Student: The target is an N-acetyltransferase domain-containing protein from the Patescibacteria group.

Target sequence: MDISVRQMKDSDYEAVHHIDILTQKQYLGDEFDHLSEEKQEKHLVSRISEFLINVNTGFCFVAEDEGKIIGFLLAHETLPFHGKLYIRYVGLDPKYQGKGLGVLMCNELVKKAYENNIEQITALINLDNPQSLKLCEKVGFIIKDRKEAVLEL

Starting minibinder: MKMTKTTIPQLKDPNMEIYKIHEDVYLVVINRGFGEYLYVVLQEPDGRIRMYQELDDKDEILDYIEELLKFLQ

Predicted structure:
Amino acid sequence: MDISVRQMKDSDYEAVHHIDILTQKQYLGDEFDHLSEEKQEKHLVSRISEFLINVNTGFCFVAEDEGKIIGFLLAHETLPFHGKLYIRYVGLDPKYQGKGLGVLMCNELVKKAYENNIEQITALINLDNPQSLKLCEKVGFIIKDRKEAVLEL
Amino acid sequence: MKMTKTTIPQLKDPNMEIYKIHEDVYLVVINRGFGEYLYVVLQEPDGRIRMYQELDDKDEILDYIEELLKFLQ
């Protein structure tokens, strides 16, 4: 296994989309098959437009195994303040999970962040996602609690 | 507020409509068959694109843009 991390480019969309689908199905499990066709379609639909916005921020990366894209990281700066990055999404092919590859991608993001005078990197993590929590600890994030308030209408 | 239809070379997709709102500030409308998605995008002087936030309401967009432009002065 020969892993390298490089900056994402526009031509990576097909591979990124494939990994996104794999990780969504992994997260949902059997619940995906129980969704209505409309909801399934929303999970599978092409999102190339949103991808183009993200990749052109310059803070997105792919992990490659001998030229095959097997993981990705999407991040962008949060307006209106310069200097704050938000990690929108980290995806890994299920076959490559648990091998520290998320850390490799995050380390490249940190290098890019220093080059661009970024002061803070944040992410939101579901409590039932222990892989993402472990990744954040290994990279050096401080985990903070946040309350979500919901008003049903 | 006046919005002029334009293009951004890095954002070429037939499902996108792009409007210039102010110097380096754009509204991007993404049309998928099940709805519209709205983004306010700031382009940096080096050509980098910054994604801000998806907004659900056109009236909310105008108020948001006004506040953003005051902040960016």

Tutor: All structures and binding effects here are computed predictions that experiments would have to confirm.

Student: Does Y52R weaken the binder's interaction with the target?

Tutor: No, the interaction is predicted to tighten, and this variant becomes the reference, the best design so far. Binder Tyr52, on strand 4, rests against target Leu79 and Pro80, whereas arginine only grazes His76 and Leu79. The benefit may be indirect: binder Arg50 gains hydrogen bonds to the target backbone at Thr78, Pro80 and Phe81.

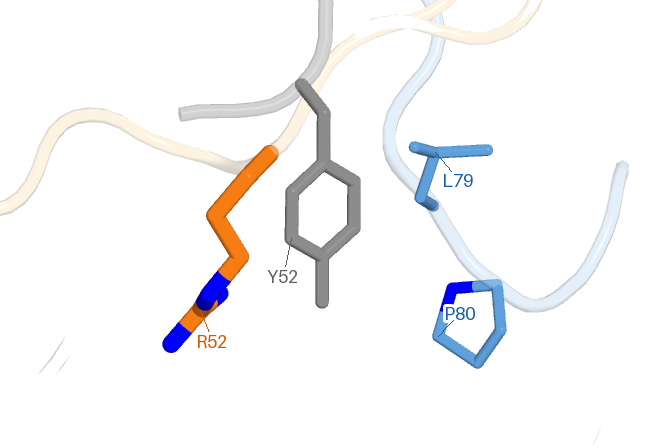
Y52R is shown with the old side chain in gray, the new one in orange, and target Leu79 and Pro80 in blue. The close-ups each come from a single predicted structure, whose polar contacts are dashed; some don't hold up in repeat predictions, and the text doesn't count them.

Student: If the D13R variant were made, would it lose grip on the target?

Tutor: Yes, its predicted grip loosens greatly. Asp13, in a binder loop, hydrogen-bonds to target Ser49. The variant cannot be placed reliably, perhaps because a long, positive side chain cannot replace a short hydrogen-bond acceptor.

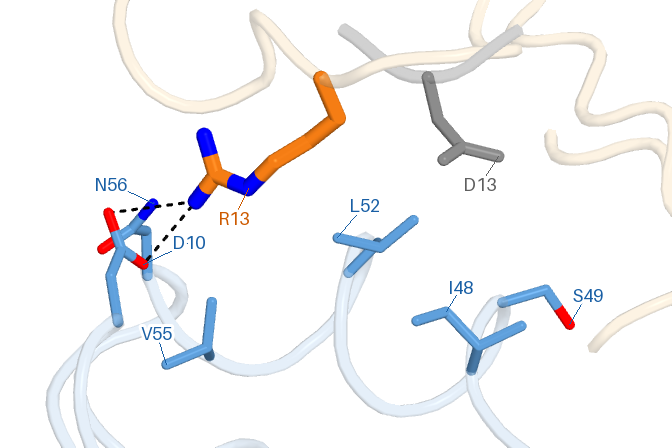
D13R is shown with target residues including Ile48, Ser49 and Leu52.

Student: Can you tell me whether M51K damages the interface?

Tutor: Yes, modelled binding suffers badly. Binder Met51, on strand 4, lies against target Ile53 and His76 and pairs its backbone with Glu77 and Leu79. Lysine yields no trustworthy arrangement, suggesting that this partly nonpolar site tolerates its charge poorly.

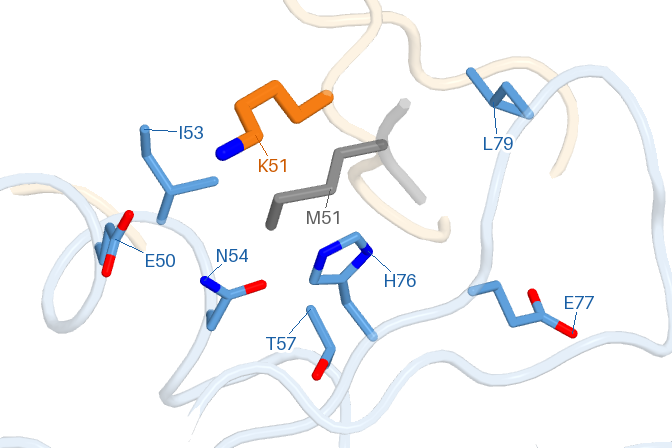
M51K is shown with target residues including Ile53, His76, Glu77 and Leu79.

Student: Does R50T enhance binding?

Tutor: No, it sharply reduces predicted binding. Binder Arg50 reaches from strand 4 to hydrogen-bond with target His82 and the backbone of Thr78, Pro80 and Phe81. Threonine is probably too short for that, and the variant's placement is uncertain.

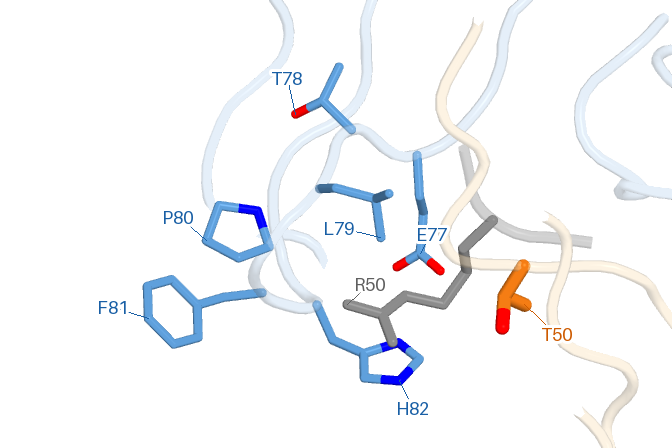
R50T is shown with target Glu77 through His82.

Student: True or false: E44L would cost the binder some binding.

Tutor: False; it is predicted to gain binding, and E44L joins the reference. Binder Glu44, on strand 3, only brushes target His82, and leucine has no lasting contact. Elsewhere, binder Phe34 gains packing against target Glu38 and Glu41, and binder Glu36 forms a salt bridge with target Lys42, while binder Tyr39, Leu42 and Arg48 lose some packing. The effect seems indirect.

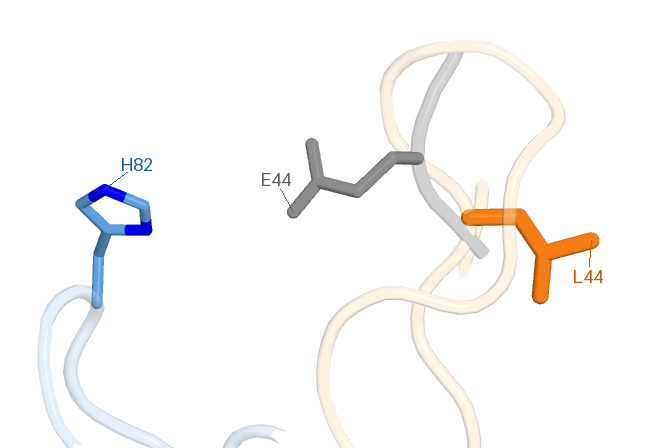
E44L is shown with target His82.

Student: Does M51Y weaken the interaction?

Tutor: Yes, it weakens the computed interaction. In this reference, binder Met51 only skims target Glu77 through Leu79. Tyrosine lies against target Ile53 and Thr57, hydrogen-bonds to Asn54 and His76, and restores backbone pairing. However, the recent gains at binder Phe34 and Glu36 vanish, so fitting the ring may cost contacts elsewhere.

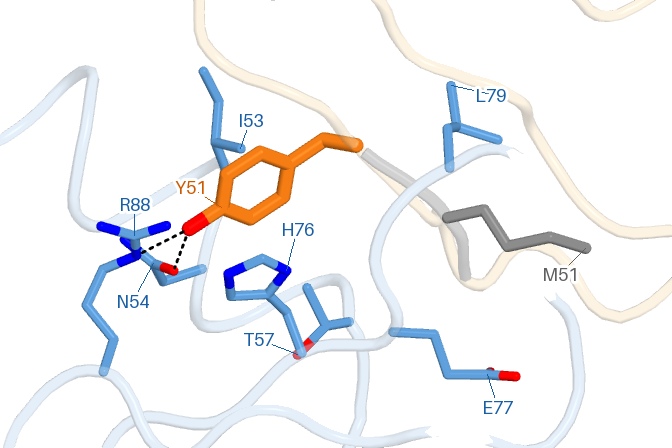
M51Y is shown with target Ile53, Asn54, Thr57 and His76, the old binder laid onto the new pose.

Student: Would an M16R variant lose grip?

Tutor: Yes, its grip is expected to loosen greatly. Binder Met16, on strand 1, sits against target Ser49 and Leu52. No dependable complex emerges with arginine, whose charge probably suits that leucine poorly.

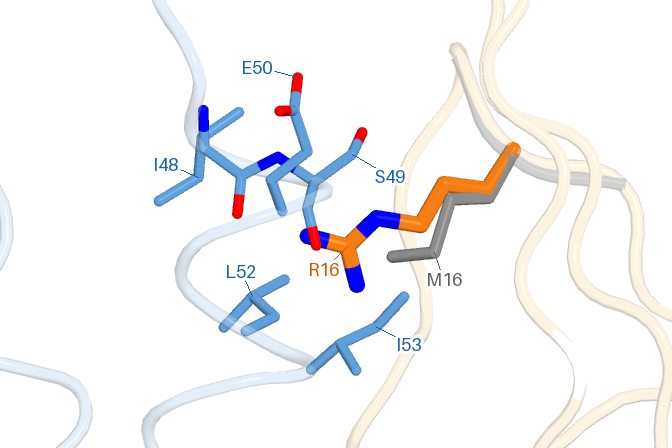
M16R is laid onto the earlier design's pose, near target Ser49, Leu52 and Ile53.

Student: Could you say whether I30L damages the interface?

Tutor: Yes, predicted binding suffers. Binder Ile30, on strand 2, touches target Ser49 and Glu50, while leucine shifts to Glu50 and Ile53. Both side chains are nonpolar and equal in size, so branching may matter.

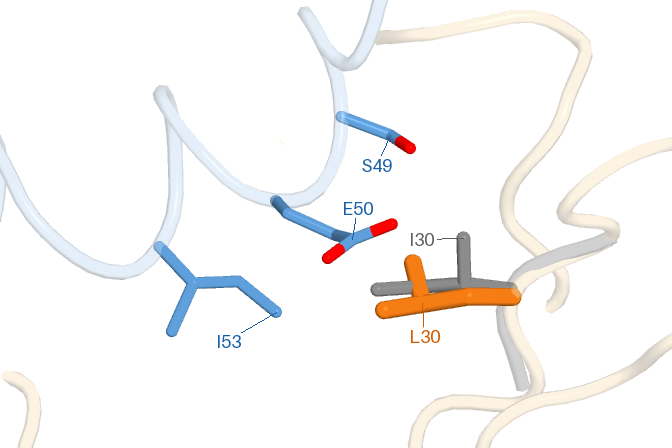
I30L is shown with target Ser49, Glu50 and Ile53.

Student: Does R48K enhance binding?

Tutor: No, computed binding is essentially unaltered, so the reference keeps Arg48. On binder strand 4, either long, positive side chain hydrogen-bonds to target Asn116, which may explain the tolerance.

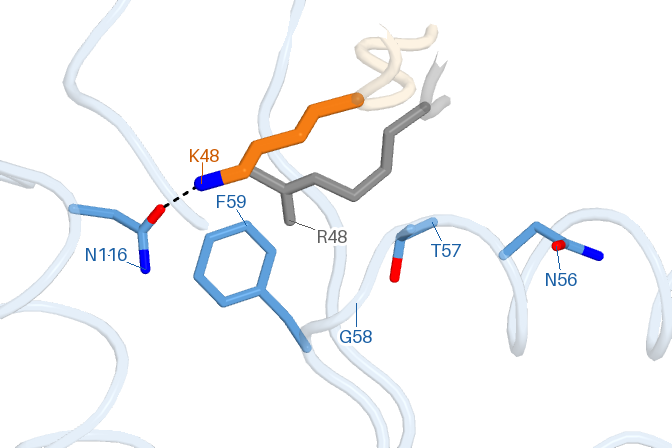
R48K is shown with target residues including Thr57, Phe59 and Asn116.

Student: True or false: Q10N would cost some binding.

Tutor: True, some predicted binding is lost. Gln10, in a binder loop, leans on target Asn56, while the shorter asparagine has a backbone hydrogen bond there instead. Other contacts shift too, and losing the salt bridge from binder Glu36 to target Lys42 may contribute.

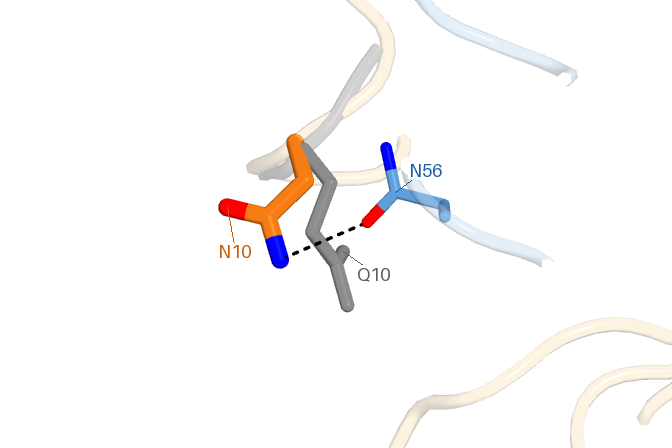
Q10N is shown with target Asn56.

Student: Does Y64E weaken the interaction?

Tutor: Yes, the modelled interaction weakens greatly. Tyr64, on the binder's helix, just grazes target Leu79, and glutamate makes no stable contact. That small difference hardly explains the result. The charge may unsettle the binder, whose Glu36, Leu38 and Val40 lose target contacts while others gain them.

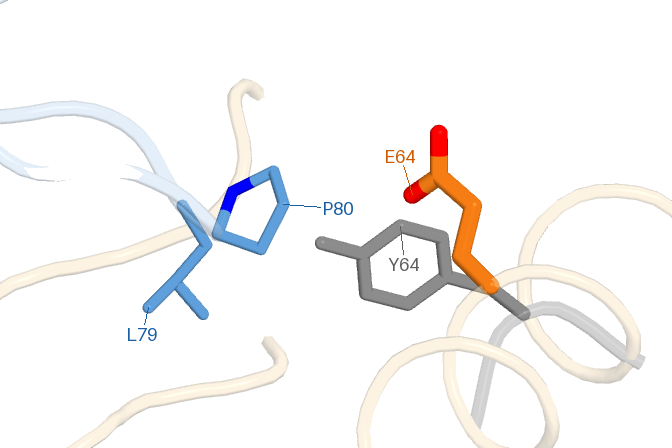
Y64E is shown with target Leu79 and Pro80.

Student: If F34D were made, would the binder lose grip?

Tutor: Yes, its predicted grip loosens sharply. Phe34, in a binder loop, lies across target Glu38, Glu41, Lys42 and Val45, and aspartate holds none of them. The ring probably covers their nonpolar portions, while an acid may be repelled by the glutamates.

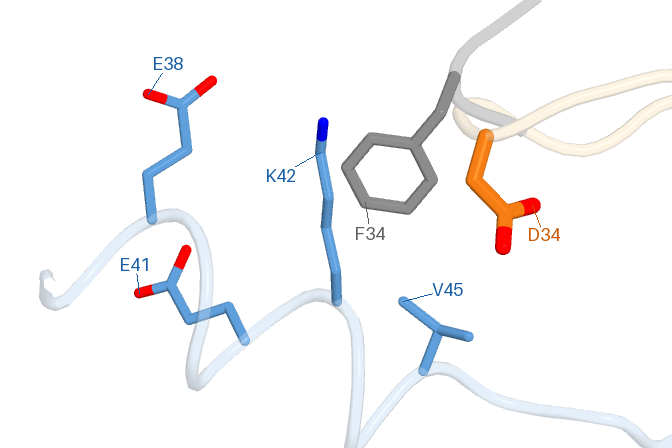
F34D is shown with target Glu38, Glu41, Lys42 and Val45.

Student: Can you tell me whether M16N damages the interface?

Tutor: Yes, computed binding suffers severely. Binder Met16 meets target Ser49 and Leu52, but asparagine only brushes Ser49. Together with M16R, this suggests a need for both reach and nonpolar character.

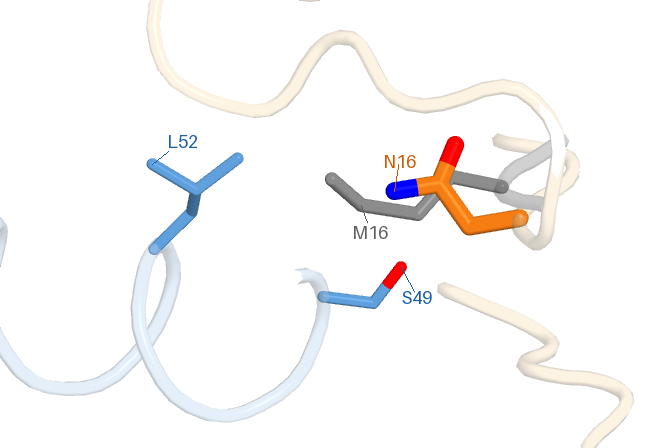
M16N is shown with target Ser49 and Leu52.

Student: Does P45K enhance binding?

Tutor: Yes, it enhances predicted binding and joins the reference. Neither proline nor lysine at this strand 3 position stays in contact with the target. Binder Leu42 and Ile49 gain packing against target Ile53, as does binder Arg48 against target Thr57. Removing proline's backbone constraint may let the strands settle.

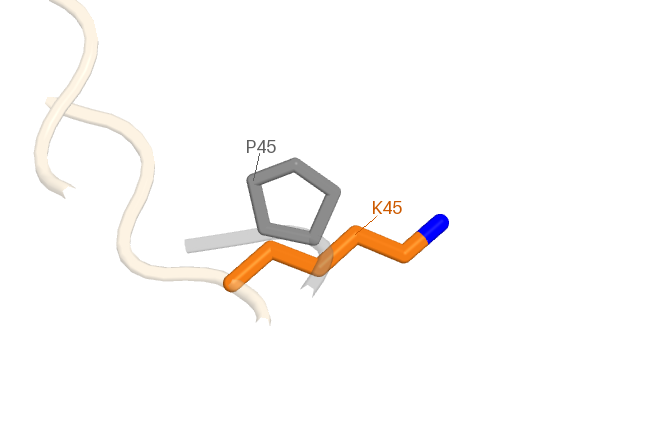
P45K is shown with no target residue close enough to draw.

Student: True or false: D13Y would cost some binding.

Tutor: True, and the predicted loss is large. Binder Tyr13 rests against target Ile48 and Ser49 but lacks aspartate's hydrogen bond, and binder Met16 leaves target Leu52. A new hydrogen bond from binder Asn15 to target Ser49 apparently cannot compensate. As with arginine, bulk seems unwelcome.

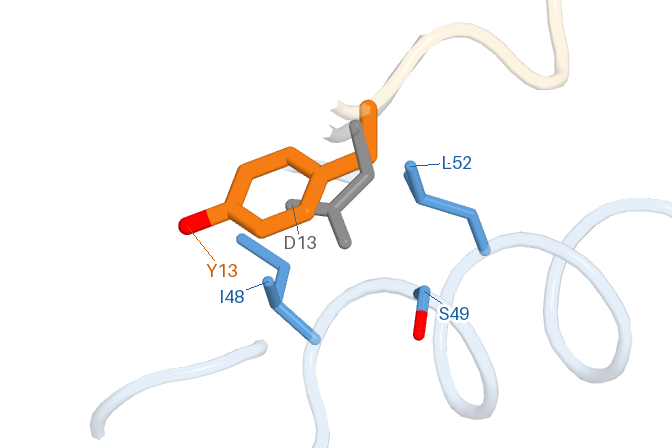
D13Y is shown with target Ile48, Ser49 and Leu52.

Student: Does Q43F weaken the interaction?

Tutor: Yes, it greatly weakens the modelled interaction. Both glutamine and phenylalanine reach target Leu79 from binder strand 3. However, binder Met51 loses its backbone pairing with target Glu77 and Leu79, and binder Leu42 leaves target Ile53, so the ring may wedge the surfaces apart.

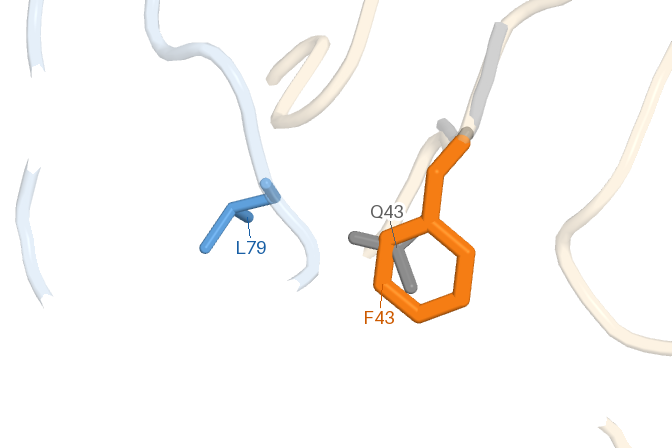
Q43F is shown with target Leu79.

Student: Which design is best overall?

Tutor: E44L/P45K/Y52R, which is predicted to bind far better than the start, with a confidently modelled interface.

Final sequence: MKMTKTTIPQLKDPNMEIYKIHEDVYLVVINRGFGEYLYVVLQLKDGRIRMRQELDDKDEILDYIEELLKFLQ

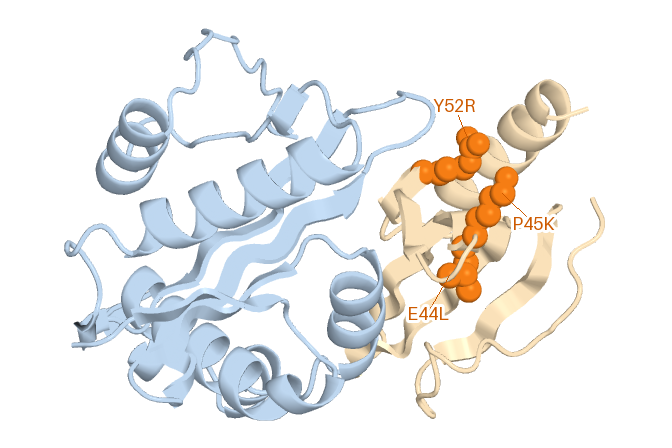
The final complex shows the target in pale blue, the binder in pale orange and the E44L/P45K/Y52R side chains as orange spheres.

Student: What does this target want from a binder?

Tutor: The predictions favor nonpolar binder residues along the target helix bearing Ser49, Leu52 and Ile53: Leu11, Met16, Ile30, Val40, Leu42 and Ile49. Around them, they favor the binder's short Asp13 at target Ser49, Gln10 at target Asn56, and aromatic Phe34 near target Lys42. Binder Arg32, Glu36 and Glu54 add salt bridges, though no trial changes them.

On binder strand 4, they favor a long Arg50 beside target Glu77, Met51 with its backbone paired, arginine over tyrosine at 52, and arginine or lysine at 48. Binder Leu44 and Lys45 appear to help indirectly.

They disfavor bulk at binder position 13, polar residues at 16, leucine at 30, acids at 34 or 64, phenylalanine at 43, threonine at 50, and lysine or tyrosine at 51. Extra contacts at one position can come at the expense of the wider interface.